# Nanobody mutations against a PglD N-terminal domain-containing protein

The target is a PglD N-terminal domain-containing protein from Xanthomonadaceae.

Target sequence: MKPLLIIGASSFGRLLLVLAEDSGRQVKGFIDDFSTDEDVHGRTADLGQRLKPADYDLVMAIGYNHLERRNALFNQLSATGFCFPVLQHPAAHVNRTAIVGAGTMIMAGANVDAFAEIGSACVLWPESTISHDCRIGANTFISPAATLCGFVKVGDSSFIGANSVIIDSSILPPASFVKAGSRHNSRPQIK

Starting nanobody: ELQLVESGGGLVQAGGSLTVSCAASGRSIRNNVLGWSRQAPGKERELVAGIDSSGFANYADSVKGRFTISRDNAKNTLYLQMNSLKPEDTAMYYCAAVDMGVVRIGGRGNTHYWGQGTQVTVSG

The two are predicted to dock like this:
Amino acid sequence: MKPLLIIGASSFGRLLLVLAEDSGRQVKGFIDDFSTDEDVHGRTADLGQRLKPADYDLVMAIGYNHLERRNALFNQLSATGFCFPVLQHPAAHVNRTAIVGAGTMIMAGANVDAFAEIGSACVLWPESTISHDCRIGANTFISPAATLCGFVKVGDSSFIGANSVIIDSSILPPASFVKAGSRHNSRPQIK
Amino acid sequence: ELQLVESGGGLVQAGGSLTVSCAASGRSIRNNVLGWSRQAPGKERELVAGIDSSGFANYADSVKGRFTISRDNAKNTLYLQMNSLKPEDTAMYYCAAVDMGVVRIGGRGNTHYWGQGTQVTVSG
Repeated sequence: MKPLLIIGASSFGRLLLVLAEDSGRQVKGFIDDFSTDEDVHGRTADLGQRLKPADYDLVMAIGYNHLERRNALFNQLSATGFCFPVLQHPAAHVNRTAIVGAGTMIMAGANVDAFAEIGSACVLWPESTISHDCRIGANTFISPAATLCGFVKVGDSSFIGANSVIIDSSILPPASFVKAGSRHNSRPQIK
Repeated sequence: ELQLVESGGGLVQAGGSLTVSCAASGRSIRNNVLGWSRQAPGKERELVAGIDSSGFANYADSVKGRFTISRDNAKNTLYLQMNSLKPEDTAMYYCAAVDMGVVRIGGRGNTHYWGQGTQVTVSG
């Protein structure tokens, strides 16, 4: 397996370092355009140049405050030739029938149930629950202890707040923001 | 299997325009991230432009404002319109499709498909 470079030397990047190591992956260092920390191994401009797809896999550590930029950079680096592996914590459960896109990160205690489909570059924070038959768009953050009930659909680049509940069969459009602790219901009309 | 074939390269004068195409066969590229990369003699391959499945495009700084990437999912084809061409745009141009993929537990990220390339030579 190739060593990982983590894109973003923030506190989120440091958490993903821990996830990667807990998942049995080697991390070479960070990529950051602003930090001078000693474990920063380059800038984004080095990716595809000095730092080559043949030698490294990537972890996307840009956070939810910049979802458009996060998505654009993820897709750009993918098109350059880089691979973004799925990182699953050993204490996460992902049902064997579930589908998980490239670059998705699944933290401790997260649960992904049968027939769920999760897009690329998602982040499932600790103790989040994706119930059966959910469809989660790419580049989406499911915050700690959030619960998506069955048959929920969430559009790309969305943020589902901590300890929220999304009522079964709800449909959330792209770029949705669900406030922490809320009960959200957006079921289609029956008729 | 997905296969990619580039065409439309050739010799063009500085300041001219050229469109290169990438025809996909074997399956639909509707859900892929697509891109054009180029490799000039003695240089490393560099991304020129990318376009995601929703149509959002990104460009290298060296080509912004001059090049336009587009996709036609119905024709299963990717395009690169190159305007205001410069001698430094001379390169082999490669089409890529990135399968963001159905990854089962233990799967290894995204899969890349590349074409054979088409030569673009800008004289002057």

Every structure and binding effect described here is a computational prediction, not a measurement.

## CDR3 and the target's loops

Predicted affinity for nanobody Gly101→Leu with Asn110→Phe (sequential numbering): a steep decline from the starting design. In CDR3, Gly101 only grazes target residues 100–102, whereas Asn110 hydrogen-bonds to target Ser78 and the backbone of Phe82 and Phe84, and rests against Cys83 and Ala102. The mutant has no reliable bound pose, and the two mutations' effects cannot be separated.

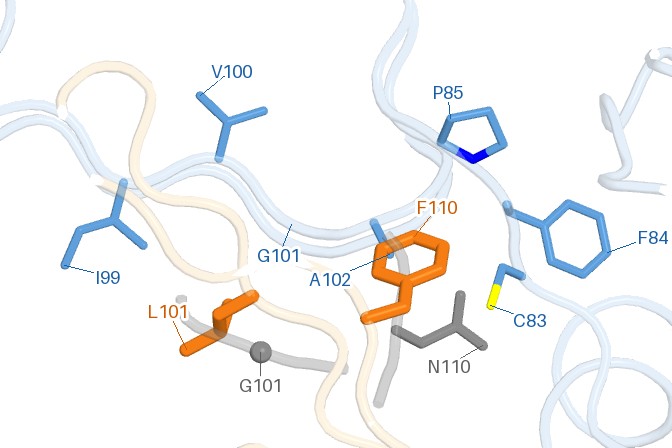
Gly101→Leu and Asn110→Phe, with old side chains gray, new ones orange, and target residues including Cys83, Phe84 and Ala102 blue. These views use one predicted model apiece and draw its polar contacts as dashes; the text follows the consensus of the predictions, so the two can differ.

Our model suggests that Gly101→Tyr enhances recognition of the target. The ring lies against target Ile99, probably covering hydrophobic surface that glycine cannot. Nearby contacts rearrange too: the backbone hydrogen bond with target Val100 passes from nanobody Val103 to Val102, and nanobody Met100 reaches target Ser120. This mutant becomes the running best.

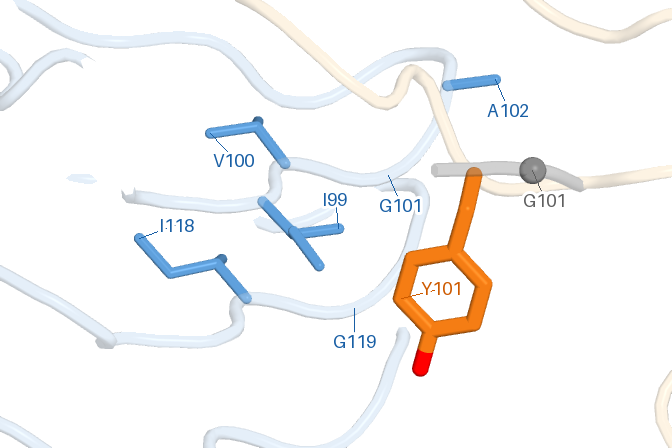
Gly101→Tyr beside target Ile99, Val100 and Ile118.

If Met100→Thr and Asn110→Tyr go ahead, the running best is expected to remain by far the better binder. Nanobody Met100 contacts target Phe74, Ser78 and Ser120 and shares a backbone hydrogen bond with Ala102. Threonine may be too short for those side-chain contacts, but the Asn110 amide is also gone, and the mutant cannot be placed with confidence.

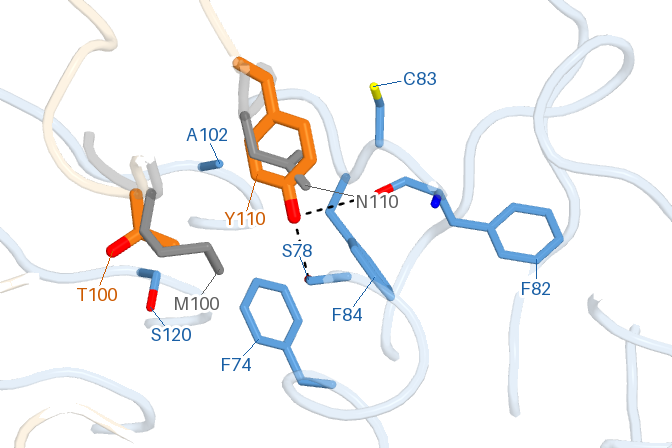
Met100→Thr and Asn110→Tyr near target Phe74, Ser78, Phe82 and Phe84.

Predicted affinity for Arg108→Glu with Asn110→Phe: far below the running best. Nanobody Arg108 merely brushes target Pro85, so losing Asn110's hydrogen bonds seems the likelier cause. With no dependable pose, though, the charge reversal cannot be excluded.

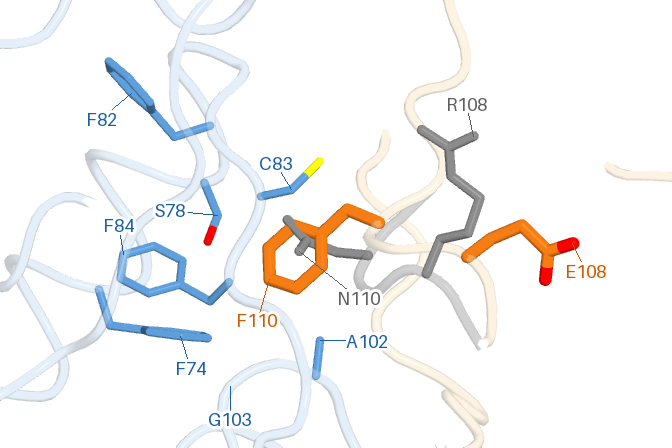
Arg108→Glu and Asn110→Phe with target Phe82, Cys83, Phe84 and Ala102.

## CDR1 and the target's helix

Our model suggests that Val33→Asp with Arg108→Thr severely hinders recognition. Nanobody Val33 sits against Asn75 and Ala79 on the target's helix, and the mutant yields no convincing complex. Burying a carboxylate beside an alanine methyl group is plausibly costly, although Thr108 may contribute.

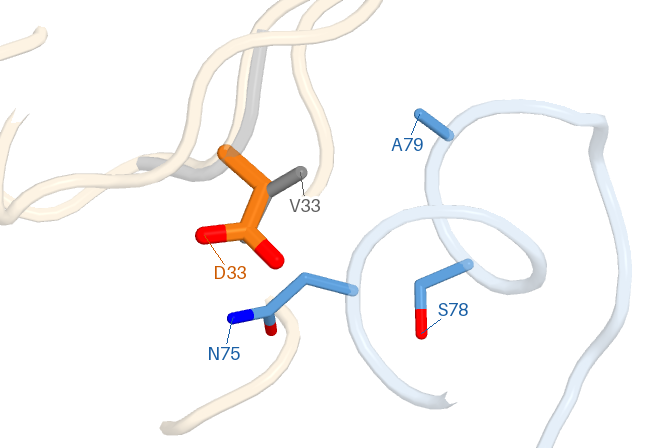
Val33→Asp laid onto the earlier design's pose, beside target Asn75, Ser78 and Ala79.

With Val33→Trp alone, the running best should again be much the better binder, according to the model. No trustworthy pose replaces valine's contacts with target Asn75 and Ala79. Tryptophan is hydrophobic but much larger, which suggests that this position needs a compact side chain as well as a nonpolar one.

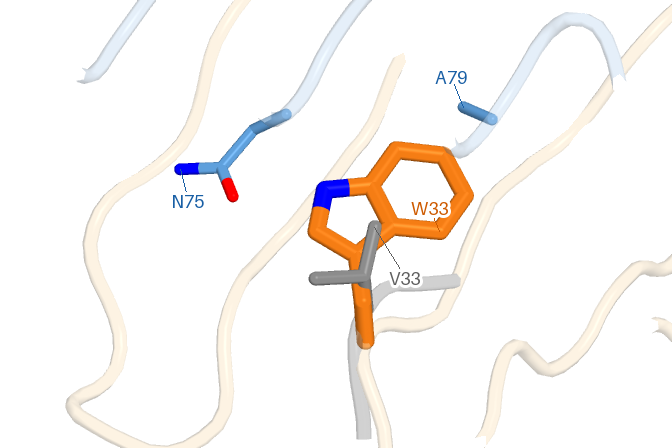
Val33→Trp beside target Asn75 and Ala79.

## Along CDR3, between target Phe82 and Ile99

Predicted affinity for Asn110→Gly: a large drop from the running best. Here the nanobody's Asn110 is tested in isolation, and without its side chain the model finds no reliable pose. An amide can both donate and accept hydrogen bonds, which probably suits the backbone groups of target Phe82 and Phe84.

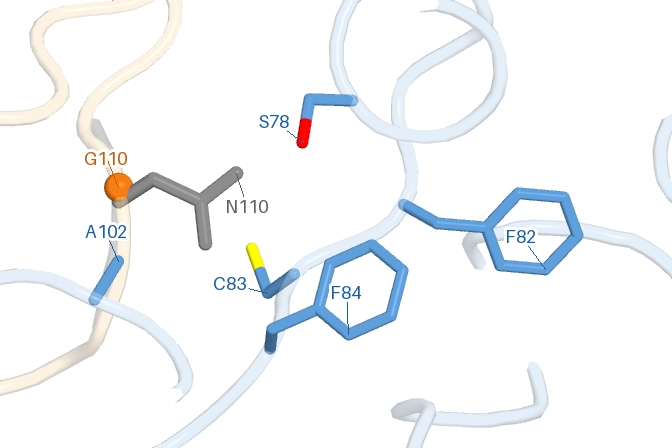
Asn110→Gly near target Phe82, Cys83 and Phe84.

Our model suggests that Asn110→Tyr alone greatly hinders recognition. The binding mode is again uncertain. Since adding bulk fares as badly as removing it, the target's 82–84 loop appears to favor asparagine's particular length and hydrogen-bonding geometry.

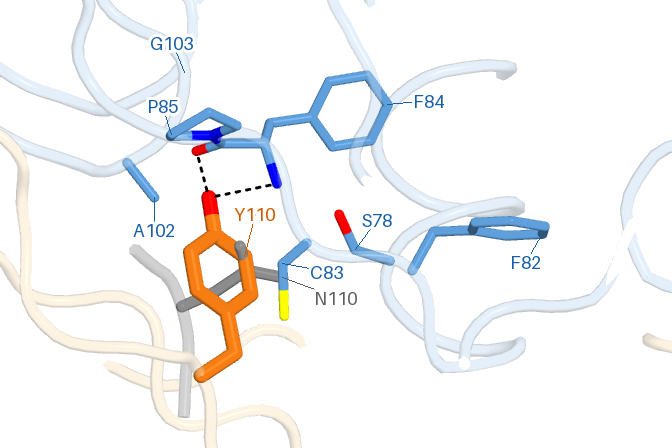
Asn110→Tyr with target Ser78, Phe82, Cys83 and Phe84.

If Arg104→Ser goes ahead, the running best is predicted to be roughly matched. The nanobody's arginine only skims target Arg96, and serine makes no lasting contact. Nanobody Phe56 also leaves target Ala72, at no evident cost. Position 104 looks peripheral, and the mutation is not carried forward.

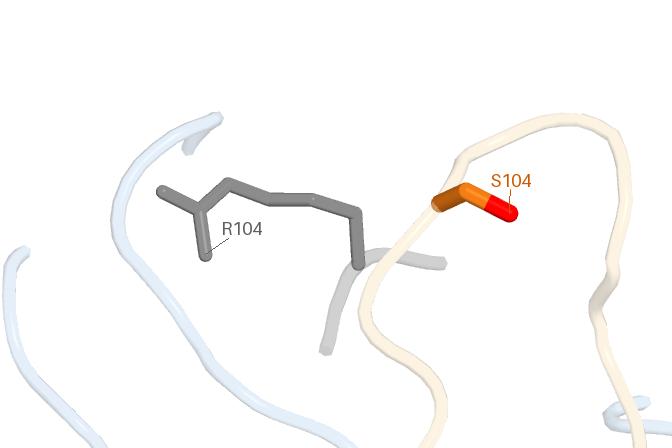
Arg104→Ser, with the old binder laid onto the new pose and no target residue close enough to draw.

Predicted affinity for Ile105→Arg with Asn110→Pro: a sharp decline. Nanobody Ile105 makes a hydrophobic contact with target Val100, for which arginine seems a poor substitute, and proline has no side-chain amide to offer the target backbone. Either could explain the lack of a credible pose.

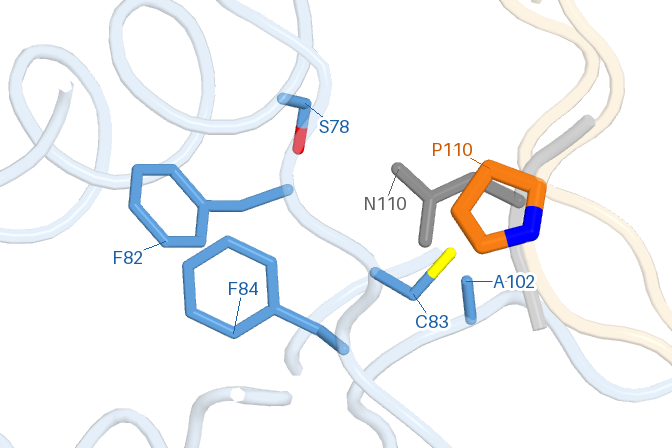
Asn110→Pro near target Phe82, Cys83, Phe84 and Ala102.

Our model suggests that Tyr101→Arg greatly enhances recognition, making this the running best. Arginine lies against target Ile99, as tyrosine does. Elsewhere, nanobody Ile105 gains target Val86, while nanobody Met100 loses target Ser78. The positive charge may suit nearby target Glu117, but these contacts do not explain so large a gain.

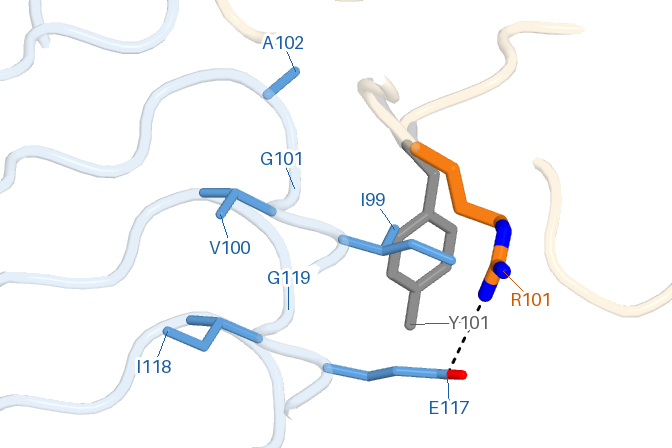
Tyr101→Arg beside target Ile99, Val100 and Glu117.

If Arg101→His and His112→Val go ahead, the running best is expected to bind far better than the mutant. His101 scarcely reaches target Ile99. Nanobody His112 hydrogen-bonds to the backbone of target Ser78 and contacts Gly81, whereas valine, with no polar side-chain atoms, only brushes both. Two sites loosen together, so neither takes the blame alone.

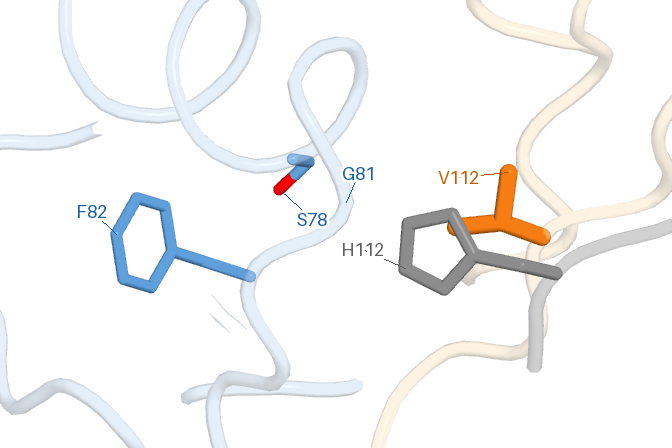
His112→Val beside target Ser78, Gly81 and Phe82.

## CDR2 and CDR3 across helix and loops

Predicted affinity for Gly50→Tyr with Val103→Tyr: an improvement over the running best. In CDR2, Gly50 hardly meets target Ala79, but tyrosine lies along Asn75, Gln76 and Ala79 and hydrogen-bonds to the backbone of Ala72. In CDR3, Tyr103 reaches target Ile99, where valine has no steady partner.

In exchange, nanobody Val33 and Asp52 lose target Asn75, and nanobody Asn58 loses target Gln76. Either ring, or both, may supply the net gain by filling unused space. Both are carried forward.

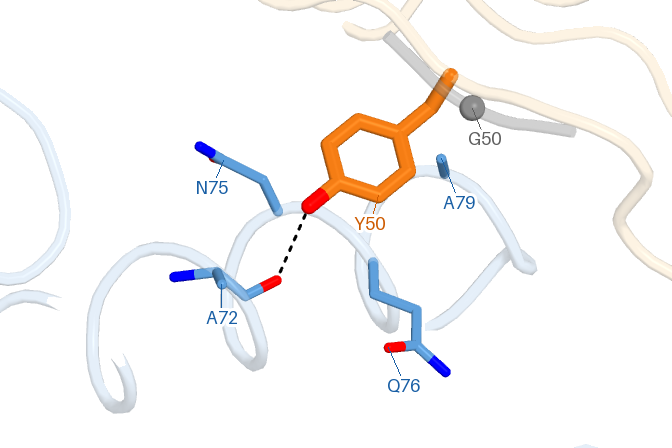
Gly50→Tyr beside target Ala72, Asn75, Gln76 and Ala79.

Our model suggests that Arg101→Thr leaves recognition about unchanged. In the running best, Arg101 now forms a salt bridge with target Glu117 besides contacting Ile99, while threonine only grazes target Ile99 and Val100. The salt bridge therefore looks dispensable here, perhaps because nanobody Tyr103 also holds this loop. Arginine stays.

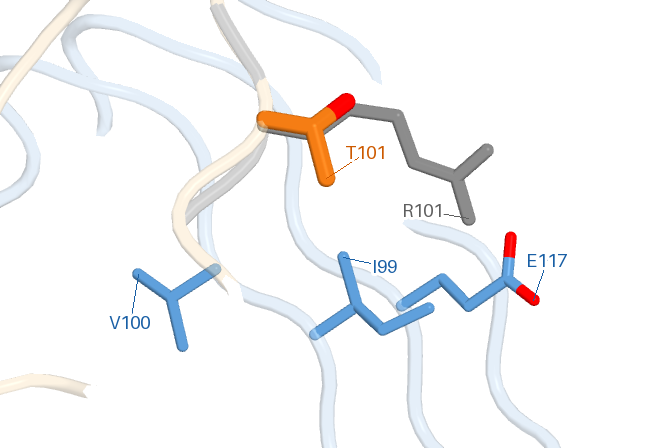
Arg101→Thr with target Ile99, Val100 and Glu117.

With Val98→Met and Asn110→Phe, the running best is predicted to stay far ahead as a binder. Nanobody Val98 touches target Ser78, where methionine might be crowded. However, the mutant has no reliable pose, and replacing Asn110 could account for that by itself.

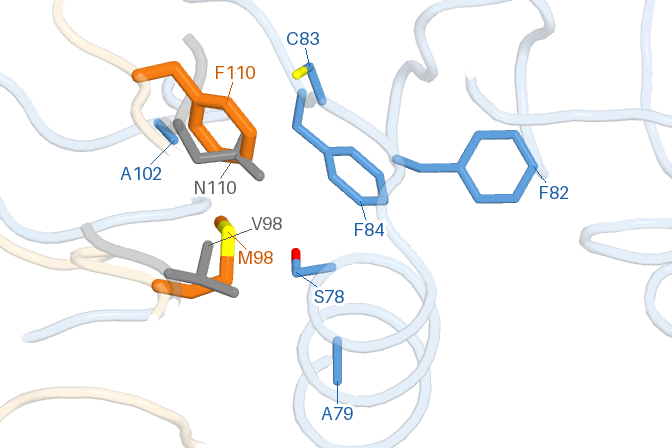
Val98→Met and Asn110→Phe near target Ser78, Ala79, Phe82 and Phe84.

Predicted affinity for Tyr50→Phe with Asn110→Tyr: a large decline from the running best. Lacking the hydroxyl, Phe50 loses the hydrogen bond to target Ala72, and it keeps Asn75 and Gln76 but not Ala79. Tyr110 is accommodated this time, hydrogen-bonding to the backbone of target Phe84 but not Phe82. Nanobody Val98 loses target Ser78, and nanobody Ile105 loses target Val86 and Val94. A ring at 110 may fit only by disturbing CDR3, though the two mutations' shares are unresolved.

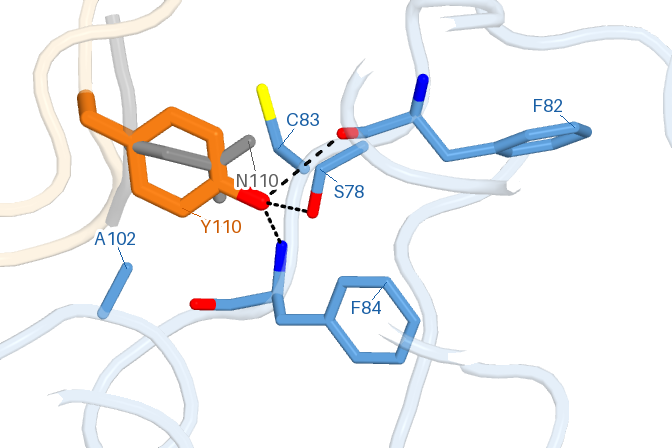
Asn110→Tyr beside target Phe82, Cys83, Phe84 and Ala102.

## The whole interface

The overall best design carries Gly50→Tyr, Gly101→Arg and Val103→Tyr, and is predicted to bind far better than the start, with a confidently modelled interface.

Final sequence: ELQLVESGGGLVQAGGSLTVSCAASGRSIRNNVLGWSRQAPGKERELVAYIDSSGFANYADSVKGRFTISRDNAKNTLYLQMNSLKPEDTAMYYCAAVDMRVYRIGGRGNTHYWGQGTQVTVSG

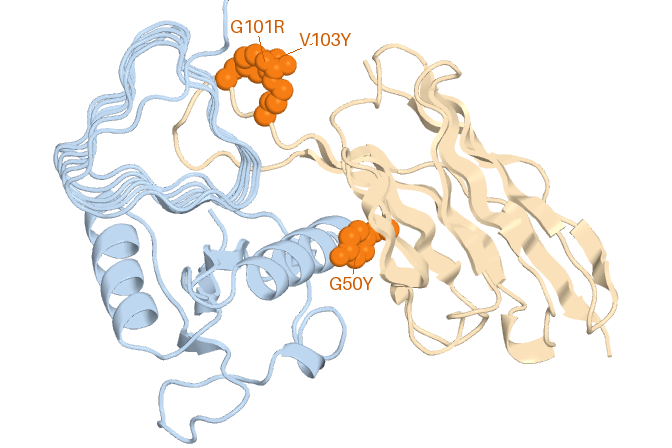
The final complex, with the target pale blue, the nanobody pale orange and side chains that differ from the start as orange spheres.

The predictions most consistently favor asparagine at nanobody position 110, bonded to the backbone of target Phe82 and Phe84. Against the helix, they favor compact, nonpolar Val33. They also favor Tyr50 on the helix together with Tyr103 on target Ile99, a gain seen only as a pair. At nanobody position 101, arginine outranks tyrosine, which outranks glycine, although threonine does about as well as arginine once Tyr50 and Tyr103 are present. Position 104 tolerates serine.

The nanobody's hydrophobic Val98, Met100 and Ile105 and its hydrogen-bonding His112 also carry the modelled interface and are sensible to keep, though none is tested alone. What the predictions most clearly disfavor is replacing Asn110 or putting a bulky side chain, and probably a negative charge, at position 33.